Target, an HMA domain-containing protein from Bacteria: MTKYTLVVDGMMCGMCESHVNDAVRKAFPVKKVTSSHSRKQTVVVAEEPIDEARLRQVIDATGYTVQSVSCEPYEKKGLFSWGK
Starting design, an antibody Fv (VH, then VL): VH: EVQLVESGGGVVQPGRSLRLSCAASEFSERVPGMHWVRQAPGKGLEWVALIFARDGVKYYADSVKGRFTISRDNSKNTLYLQMNSLRAEDTAVYYCARIYSPDGSSNYYAIVWGQGTTVTVSS VL: EIVMTQSPAFMSATPGDKVNISCKASQDIGADLNWYQQKPGEAAIFIIQEASILQPGISPRFSGSGYGTDFTLTINNIESEDAAYYFCLQLKSFPLTFGGGTKVEIK

Co-folded model of the target and the binder:
């Protein structure tokens, strides 16, 4: 699995977080997506690699701004921490 | 200042349809969410629906899901609420509302409300 | 659906009183709660953002507190102009839900 961590500017509340999460879920077969407006962060976990340029486009289309994307191999050993 | 003007309310029988409109005086703000909110006589506020302008993503209250459709015509700066299969409990004043956040000013959300349009569903 | 339970449903206050209005969420909403004031025949006015952030143009007699499930709107030195309905709104998850409202009357 691959974990994508995005820095996203412009989210202001849980409503904005849901907006980003649902946009990602609609566009990609993700295992998990979570967003935090206080941390300016969206985390996407996918079983198959996804195109980072498309991921950025999908999130930018919501009207929020992707400032950076990083990815790393992800192993489901532990749980996501609370609020991630 | 953004001004919102609702129209299309009226008196109709149960099972009928109405289409509400909301004209906005200005349209350009960061990531605008446009809402319909209603208030039944003598009751509190109820959120009805939201459409995000950039990507058209929509959300509905469970009480209206499947019967109401929110939409937006970007070329006319107009928000719509198509209300089908109206019920007596849909009787309310319907407000159009915009939630947006001015950037960097410590004011994250401002809600601009219209004056409302009245829908009465009665036999 | 997150149920917002607001109390009291109504109260009478005397000018100068300190008034507390409670909203309780059926599940953890963090700080994603707004407060609104609505006078009869008028559109609602936004007073508190994210549980505690006072909006521009709103009297500093208003304040908000809380996190998670328990939230309080406080009106210090209440004045006759504060007579209104007050509502909370959770913005944590869809569907967005309001509290039932509190009618505040001033004697």
């Amino acid at each position: 699995m691959t974990k994508y961590t995005l820095v996203v500017d412009g989210m202001m509340c849980g409503m904005c977080e849901s907006h980003v999460n649902d946009a990602v879920r609609k566009a990609f077969p993700v295992k998990k997506v979570t967003s935090s407006h206080s941390r300016k962060q969206t985390v996407v976990v996918a079983e198959e690699p996804i195109d980072e340029a498309r991921l950025r486009q999908v999130i930018d289309a919501t009207g929020y701004t992707v400032q950076s994307v990083s990815c790393e191999p992800y192993e489901k050993k532990g749980l996501f921490s609370w609020g991630k | 200042e953004v001004q919102l003007v609702e129209s299309g309310g009226g008196v109709v029988q149960p099972g009928r349809s109405l289409r509400l409109s909301c004209a906005a005086s200005e349209f350009s703000e960061r990531v605008p969410g446009m809402h319909w909110v209603r208030q039944a006589p003598g009751k509190g506020l109820e959120w009805v629906a939201l459409i995000f302008a950039r990507d058209g993503v929509k959300y509905y209250a469970d009480s209206v899901k499947g019967r109401f459709t929110i939409s937006r015509d970007n070329s006319k700066n107009t928000l719509y609420l198509q209300m089908n299969s109206l019920r007596a409990e849909d009787t309310a004043v319907y407000y159009c509302a915009r939630i947006y956040s001015p950037d960097g000013s410590s004011n994250y959300y401002a809600i601009v409300w219209g004056q409302g349009t009245t829908v009465t569903v009665s036999s | 659906e997150i149920v917002m339970t607001q109390s009291p449903a109504f109260m009478s206050a005397t000018p100068g009183d300190k008034v507390n209005i409670s909203c309780k969420a059926s599940q953890d909403i963090g700080a994603d709660l707004n407060w609104y004031q609505q006078k009869p025949g008028e559109a609602a006015i936004f007073i508190i953002q994210e549980a505690s952030i006072l909006q521009p143009g709103i009297s500093p007699r208003f304040s908000g507190s809380g996190y998670g499930t328990d939230f309080t709107l406080t009106i210090n030195n209440i004045e006759s102009e504060d007579a209104a309905y007050y509502f909370c709104l959770q913005l944590k998850s869809f569907p967005l839900t309001f509290g039932g409202g509190t009618k505040v009357e001033i004697k």

Every structure and every verdict on binding below was computed from a modelled interface, not measured, so whether any of these designs really binds is unknown. Residues are numbered sequentially along each chain.

## VH R54V

The first candidate changed one residue in CDR-H2. Arg54 of VH lay against Thr62 and Gly63 in a loop of the target, and the change put a much smaller, uncharged valine there.

Effect of R54V on target engagement, as predicted: greatly improved relative to the reference, which here was the starting design. The change was carried forward.

Val54 touched the same two target residues. Elsewhere, VH His35 now met the target's Met15 and VH Ser106 met Gly10, while VL Asp32 lost its contact with Cys13. Arginine had no acidic partner among its contacts, so little may have been lost with its charge, but the contacts don't account for so large a gain.

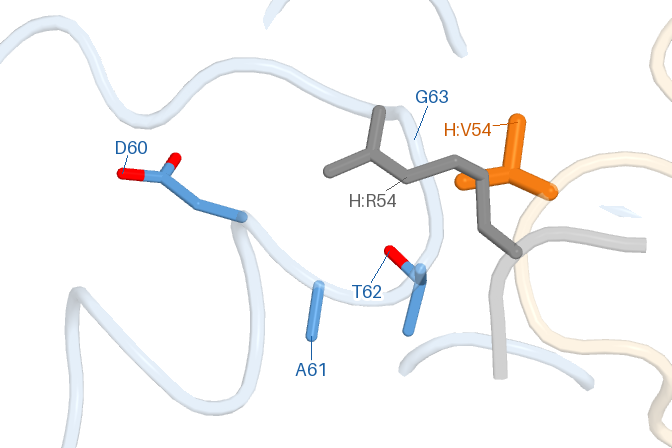
Close-up of VH R54V with target residues Asp60, Ala61, Thr62 and Gly63; the old side chain is gray, the new one orange and the target blue. The close-ups each come from a single predicted structure, whose polar contacts are dashed; the description keeps to bonds found in a majority of the models.

## VH D55E

Next door in CDR-H2, Asp55 hydrogen-bonded to the target's His19 and also rested against His19 and Thr62. The change to glutamate kept the negative charge and made the side chain one carbon longer.

What D55E does, basically, is reduce binding, and by a wide margin if the prediction holds. The reference stood.

Glu55 kept its hydrogen bond to His19, but the whole pose shifted. Residue 55 traded Thr62 for Ala23 and formed a hydrogen bond from its own backbone to Lys26, while Val54 lost both Thr62 and Gly63. The likely reason is length: the longer acid could still reach His19, but not with the rest of the interface in place.

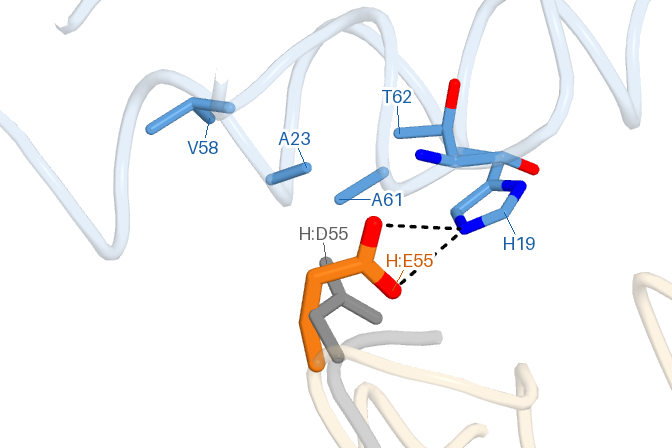
Close-up of VH D55E with target residues His19, Ala23, Val58, Ala61 and Thr62, the old binder laid onto the new pose.

## VL L96K

This candidate turned to the light chain. Leu96, in CDR-L3, sat against the target's Met15, and the change replaced it with lysine.

The L96K variant is thought to leave this binder less able to bind the target. The reference was kept.

Lys96 still touched Met15, so the contact survived in name. Its quality probably did not: a charged side chain is a poorer neighbor for methionine than a greasy one.

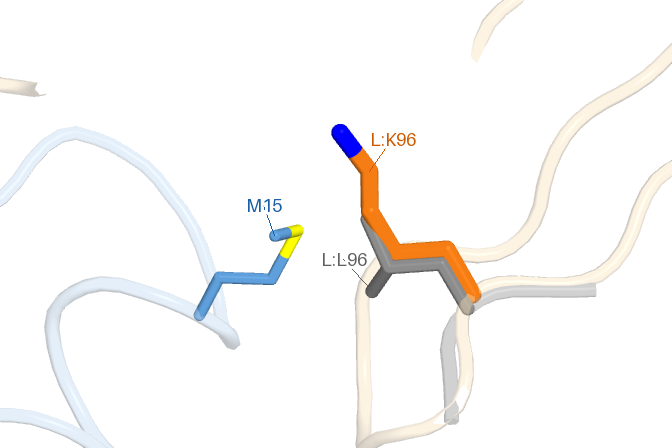
Close-up of VL L96K with target residue Met15.

## VH I99T

Ile99 sits in CDR-H3 and, in the reference, lay against Met15. Threonine is similar in shape but carries a polar hydroxyl.

With I99T, binding is predicted to deteriorate badly versus the reference, which stayed as it was.

Thr99 made no lasting contact with the target. VH Leu50 also lost Met15, and Asp55 lost Thr62. Swapping a fully hydrophobic side chain for a partly polar one probably weakened the hold on methionine.

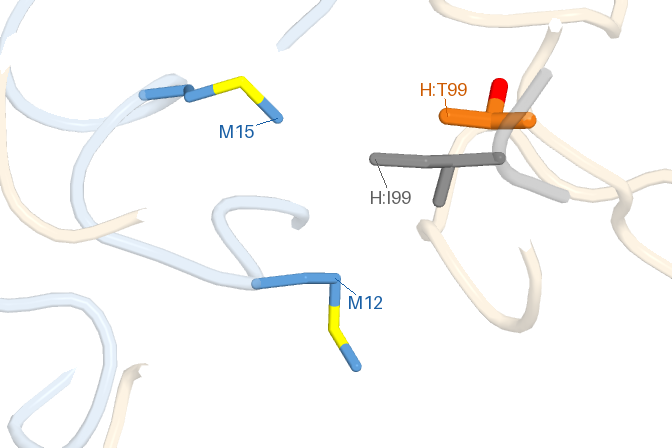
Close-up of VH I99T with target residues Met12 and Met15.

## VH G33F

Gly33, in CDR-H1, has no side chain and made no lasting contact with the target. The change placed a phenylalanine there.

The G33F variant is predicted to bind more strongly, by a clear margin. It became the new reference, now carrying R54V and G33F.

Phe33 reached Cys13, Met15 and Cys16. Ile99 moved onto Met12, while His35 and Leu50 gave up their contacts with Met15. The likely benefit is a large aromatic surface set against sulfur-containing side chains where there had been nothing.

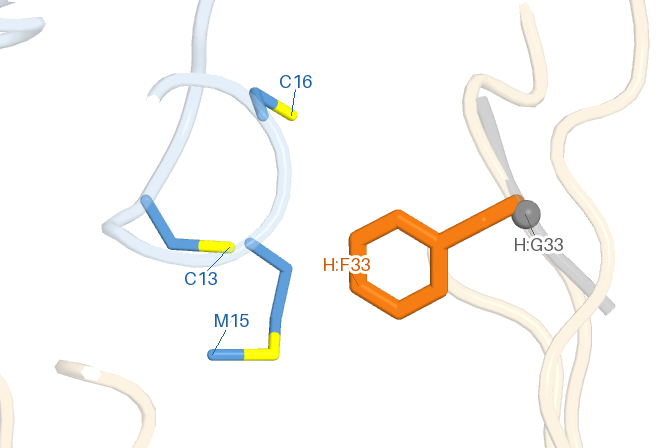
Close-up of VH G33F with target residues Cys13, Met15 and Cys16.

## VL L96F

Back at Leu96 of VL, still resting on Met15, this change tried a bulkier hydrophobic residue, phenylalanine.

One would expect the L96F variant, compared with the reference, to bind the target much more weakly. It was not carried forward.

Phe96 kept Met15. Around it, VH Tyr59 gained contact with Asp22 and Tyr109 with Cys13, but Asp55 no longer lay against His19, Ile99 left Met12, and Ser106 lost a hydrogen bond to Asp9. The ring is probably too big for a space that suited leucine.

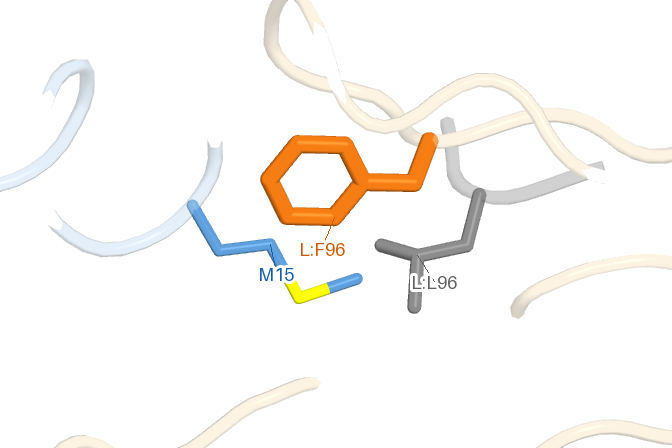
Close-up of VL L96F with target residue Met15.

## VH I99M

Ile99 now touched Met12 instead of Met15. This candidate swapped it for methionine, which is also hydrophobic but longer and more flexible.

Effect of I99M on target engagement: predicted to be comparable to the reference, which was retained.

Met99 held Met12 and added Cys13. The extra contact brought no predicted gain. Set beside the threonine result, it suggests that this position tolerates a change of shape better than a loss of greasiness.

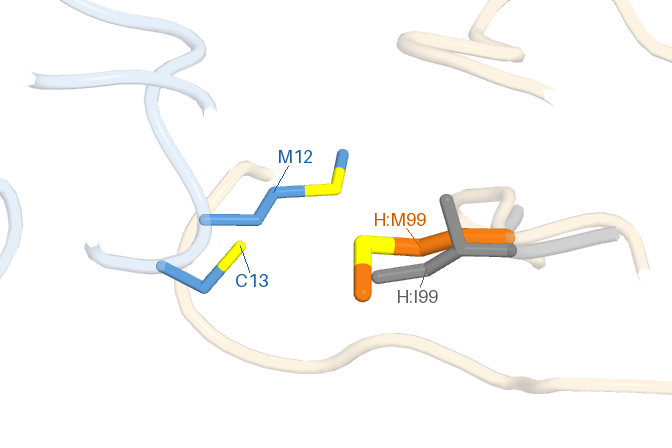
Close-up of VH I99M with target residues Met12 and Cys13.

## VL L96W

Leu96 of VL, against Met15, was changed once more, this time to tryptophan, the largest side chain of all.

What L96W does, basically, is reduce binding, again by a large predicted margin. The reference stood.

Trp96 still met Met15, but Ile99 lost Met12, and Ser106 lost both its hydrogen bond to Asp9 and its contact with Gly10. As with phenylalanine, excess bulk is the likeliest fault.

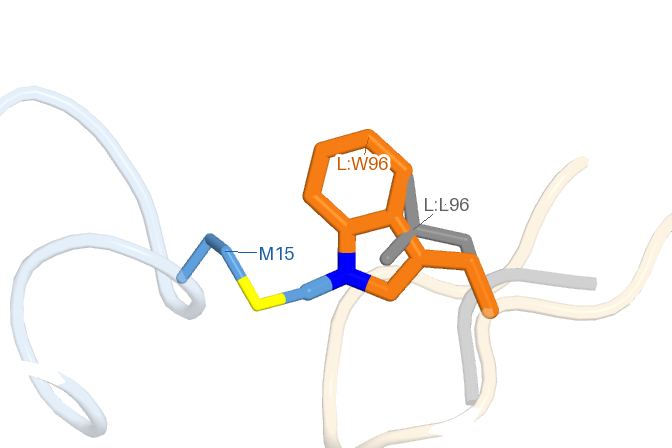
Close-up of VL L96W with target residue Met15.

## VH V54T + Y100F + Y109R

Three VH changes came together. Val54 lay against Thr62 and Gly63; Tyr100, in CDR-H3, only grazed Met12; and Tyr109, also in CDR-H3, rested on Met12.

The triple variant is thought to leave this binder far less able to bind the target. None of its changes was kept.

Thr54 kept both neighbors, and its side chain added a hydrogen bond to the backbone of Thr62. Phe100 and Arg109 made no lasting contact. Phe33 also lost Cys16, and Ser106 lost Asp9 and Gly10. Giving up an aromatic ring on Met12 for a charged chain may have hurt, but the three changes can't be separated.

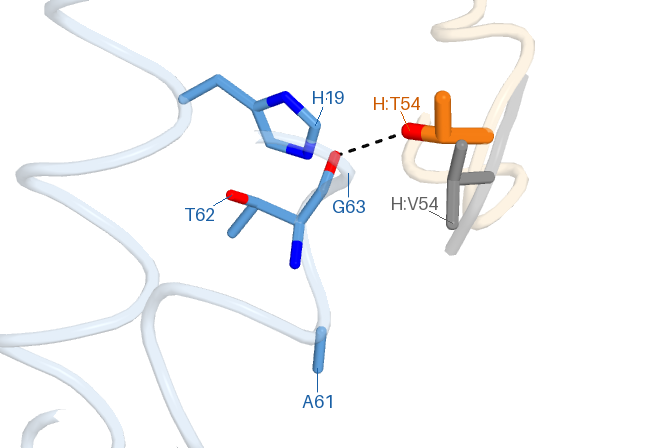
Close-up of VH V54T with target residues His19, Ala61, Thr62 and Gly63.

## VH F52R

Phe52, in CDR-H2, lay against both Met15 and His19. Arginine replaced its ring with a long, positively charged chain.

With F52R, binding is predicted to deteriorate sharply versus the reference, which was left unchanged.

The model could not place this candidate reliably on the target, so there are no new contacts to read. A charge is probably a poor substitute for an aromatic ring beside methionine.

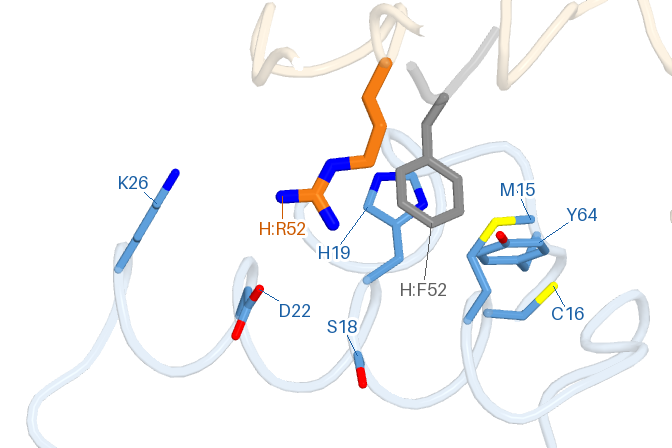
Close-up of VH F52R with target residues Met15, Cys16, Ser18, His19, Asp22, Lys26 and Tyr64.

## VH L50I + VH V54M + VL D32I

This candidate changed both chains. VH Leu50 made only a marginal contact with Met15, and Val54 held Thr62 and Gly63. VL Asp32, in CDR-L1, sat near the target's Glu17, negative facing negative.

The combination is predicted to bind much more weakly, and the reference was kept.

Ile50 still brushed Met15, Met54 kept Gly63 but lost Thr62, and Ile32 touched Gly14 and Glu17 only lightly. The backbone of VL Lys92 gained a hydrogen bond to Ser18, yet Asp55 no longer rested on His19, Ile99 lost Met12, and Ser106 lost Asp9. Removing the like charge near Glu17 did not rescue the set, and no single change can be blamed.

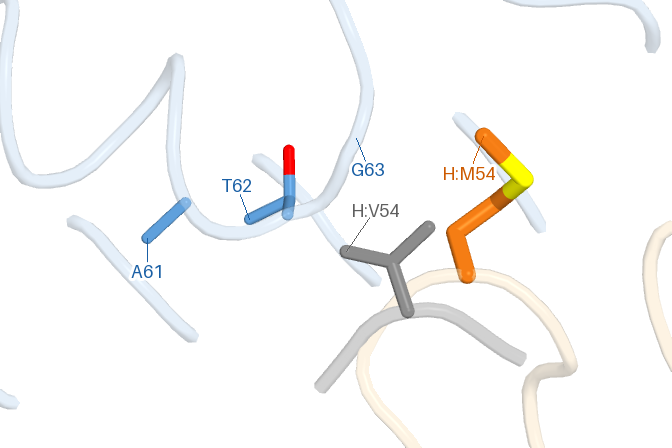
Close-up of VH V54M with target residues Ala61, Thr62 and Gly63.

## VH N107D

Asn107, in CDR-H3, was at the fringe, with only a slight contact to the target's Lys40. Aspartate is nearly the same size but negatively charged.

One would expect the N107D variant, compared with the reference, to bind the target about as tightly. It was not adopted.

Despite the opposite charge on Lys40, Asp107 made no lasting contact with it. The side chain of VL Asp32 gained a hydrogen bond to the backbone of Gly14, while Ser106 lost Asp9. The position probably has too little contact with the target to matter much.

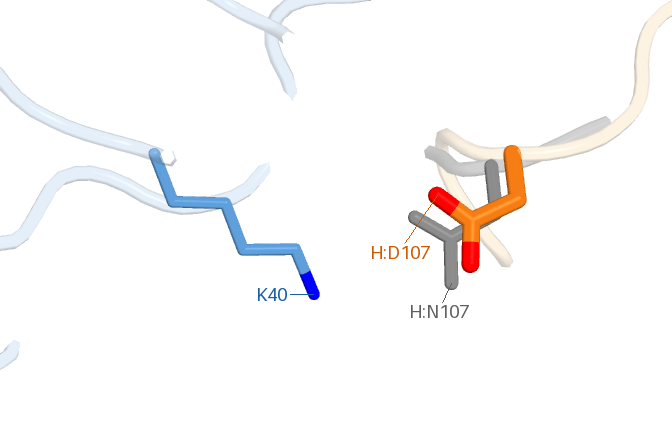
Close-up of VH N107D with target residue Lys40.

## VH F33D + VH D55V + VL D32H

Three changes again. Phe33 lay against Cys13, Met15 and Cys16; Asp55 hydrogen-bonded to His19 and touched Thr62; VL Asp32 sat close to Glu17.

Effect of the three changes on target engagement: predicted to be severely reduced relative to the reference, which remained in place.

No dependable placement on the target came out of the model. The set removed an aromatic ring from a sulfur-rich patch and an acid from His19, and either loss could plausibly hurt. The share of each is unknown.

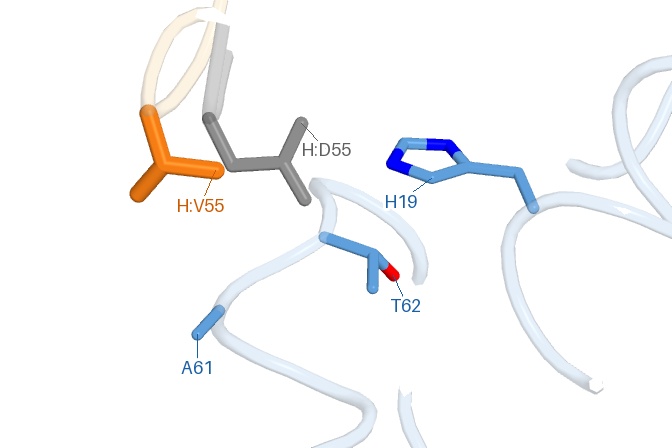
Close-up of VH D55V, the variant laid onto the earlier design's pose, with target residues His19, Ala61 and Thr62.

## VH F52L + VL K92T + VL L96I

Phe52 of VH lay against Met15 and His19. In CDR-L3, Lys92 lightly touched Gly14, Met15 and Glu17, and Leu96 rested on Met15.

What this trio does, basically, is reduce binding, with a large predicted loss. The reference stood.

Once more the model gave no trustworthy pose. The set gave up an aromatic ring beside Met15 and a positive charge near Glu17, and either loss might have hurt. Which change mattered can't be told.

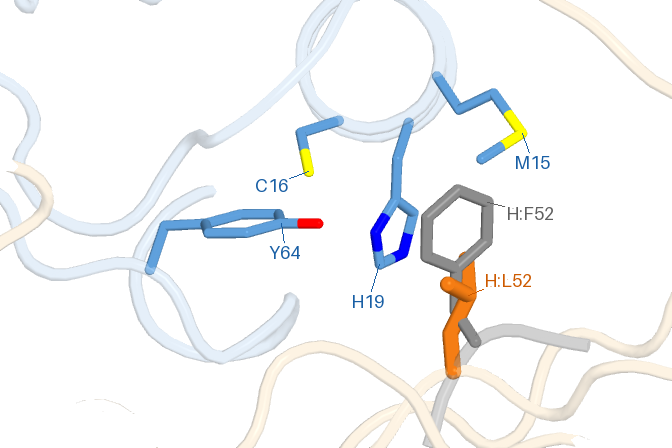
Close-up of VH F52L with target residues Met15, Cys16, His19 and Tyr64.

## VH V54R

This candidate put the starting design's arginine back at position 54, in place of the valine on Thr62 and Gly63, with Phe33 now present.

The V54R variant is thought to leave this binder about as able to bind the target. The reference kept its valine.

Arg54 touched the same two residues. Valine's large predicted advantage in the starting design had vanished here, so it seems to depend on the surrounding residues. The contacts don't show how.

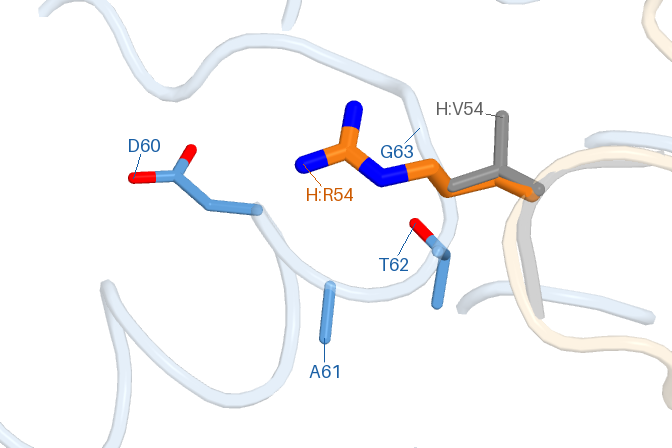
Close-up of VH V54R with target residues Asp60, Ala61, Thr62 and Gly63.

## VH P32L + G104S + I111V

Pro32, in CDR-H1, lay against Met12. Gly104 and Ile111, both in CDR-H3, had no lasting contact with the target.

With these three changes, binding is predicted to improve clearly over the reference. All three were carried forward.

Leu32 kept Met12, and Ser104 and Val111 stayed out of contact. Some contacts were even lost: Phe33 with Cys16, Ile99 with Met12, and Ser106 with Asp9. The contacts therefore don't explain the gain, and it can't be assigned to any one change.

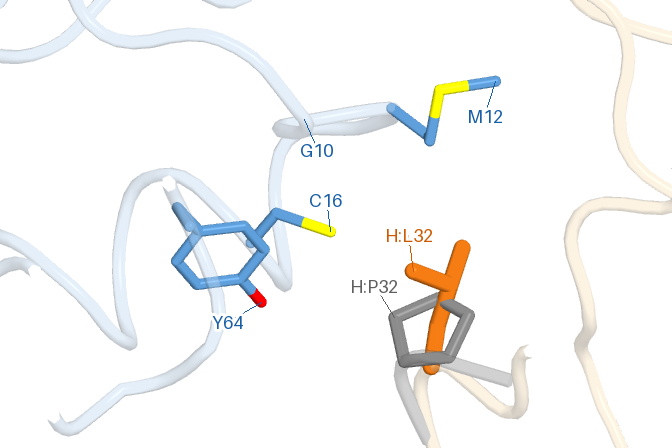
Close-up of VH P32L with target residues Gly10, Met12, Cys16 and Tyr64.

## VH V54R, on the newer reference

The same swap was repeated, with Leu32, Ser104 and Val111 now in place. Val54 still lay against Thr62 and Gly63.

This time the V54R variant is predicted to bind more weakly than the reference. Valine stayed.

Arg54 again met the same two residues, so the contacts don't explain the loss. The lesson is about context: one substitution can look neutral in one background and costly in another.

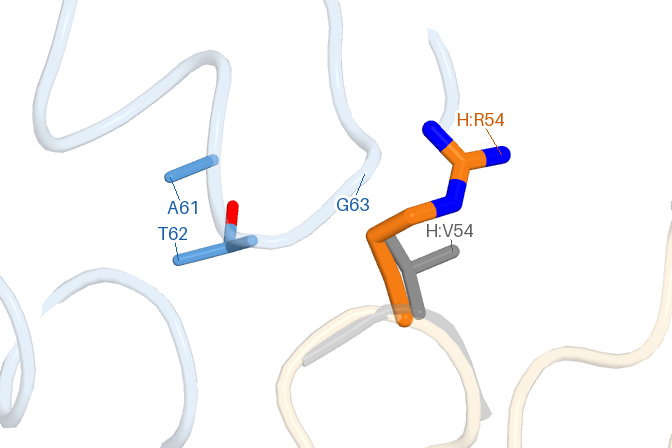
Close-up of VH V54R with target residues Ala61, Thr62 and Gly63.

## VH V54L

Val54, on Thr62 and Gly63, was changed to leucine, which is equally greasy and only one carbon larger.

One would expect the V54L variant, compared with the reference, to bind the target far more weakly. The reference was unchanged.

Leu54 kept both neighbors, and VL Asp32 even gained Cys13. Size alone is not a satisfying answer, since the longer arginine cost less, and the contacts leave the drop unexplained.

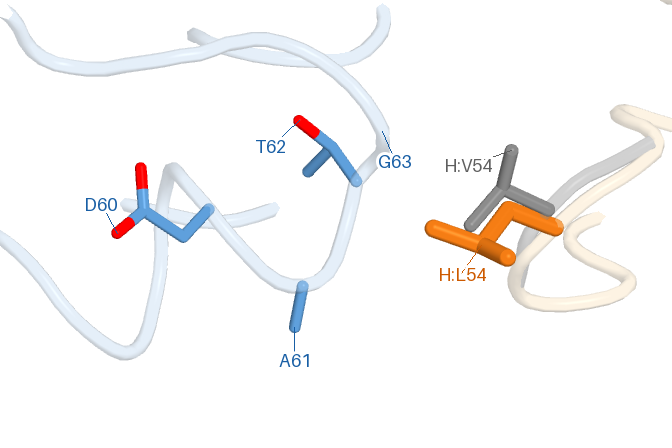
Close-up of VH V54L with target residues Asp60, Ala61, Thr62 and Gly63.

## The best design

The overall best was the candidate that added P32L + G104S + I111V to R54V and G33F. It is predicted to bind far better than the starting design.

Final design (VH, then VL): VH: EVQLVESGGGVVQPGRSLRLSCAASEFSERVLFMHWVRQAPGKGLEWVALIFAVDGVKYYADSVKGRFTISRDNSKNTLYLQMNSLRAEDTAVYYCARIYSPDSSSNYYAVVWGQGTTVTVSS VL: EIVMTQSPAFMSATPGDKVNISCKASQDIGADLNWYQQKPGEAAIFIIQEASILQPGISPRFSGSGYGTDFTLTINNIESEDAAYYFCLQLKSFPLTFGGGTKVEIK

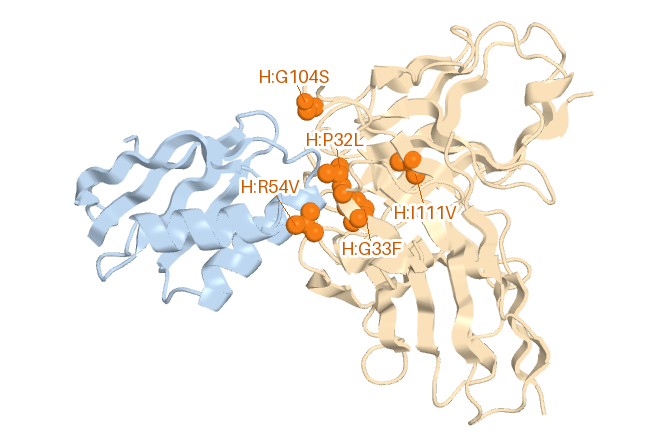
The whole final complex, target pale blue and binder pale orange, with the side chains that differ from the start as orange spheres.

## What this target wants from a binder

The predictions favor a greasy, partly aromatic center built around the target's Met12, Cys13 and Met15. VH position 33 favors phenylalanine over glycine. VH 52 favors phenylalanine too: arginine was predicted to fail there, and leucine failed only in company. VL 96 favors leucine, with lysine worse and the bulky phenylalanine and tryptophan worse still. VH 99 favors a hydrophobic residue, isoleucine or methionine, over threonine, though its contact with Met12 was gone from the final design.

Around that center, the predictions favor polar partners matched in length as well as charge. Aspartate at VH 55 suits His19, and glutamate does not replace it. In the final design VL Lys92 forms a salt bridge with Glu17, VL Glu50 a hydrogen bond with His37, and VH Tyr59 one with Asp22. These look useful, but none was tested alone.

At VH 54, beside Thr62 and Gly63, valine is the safest choice. Leucine was predicted to be much worse, and arginine ranged from equal to far worse depending on the background. Leucine at VH 32 came with two other changes, so its own value is open.

The main things to avoid are charge or added polarity against the methionines, extra bulk at VL 96, and judging a change by its contact list alone. Several candidates kept their contacts and were still predicted to lose.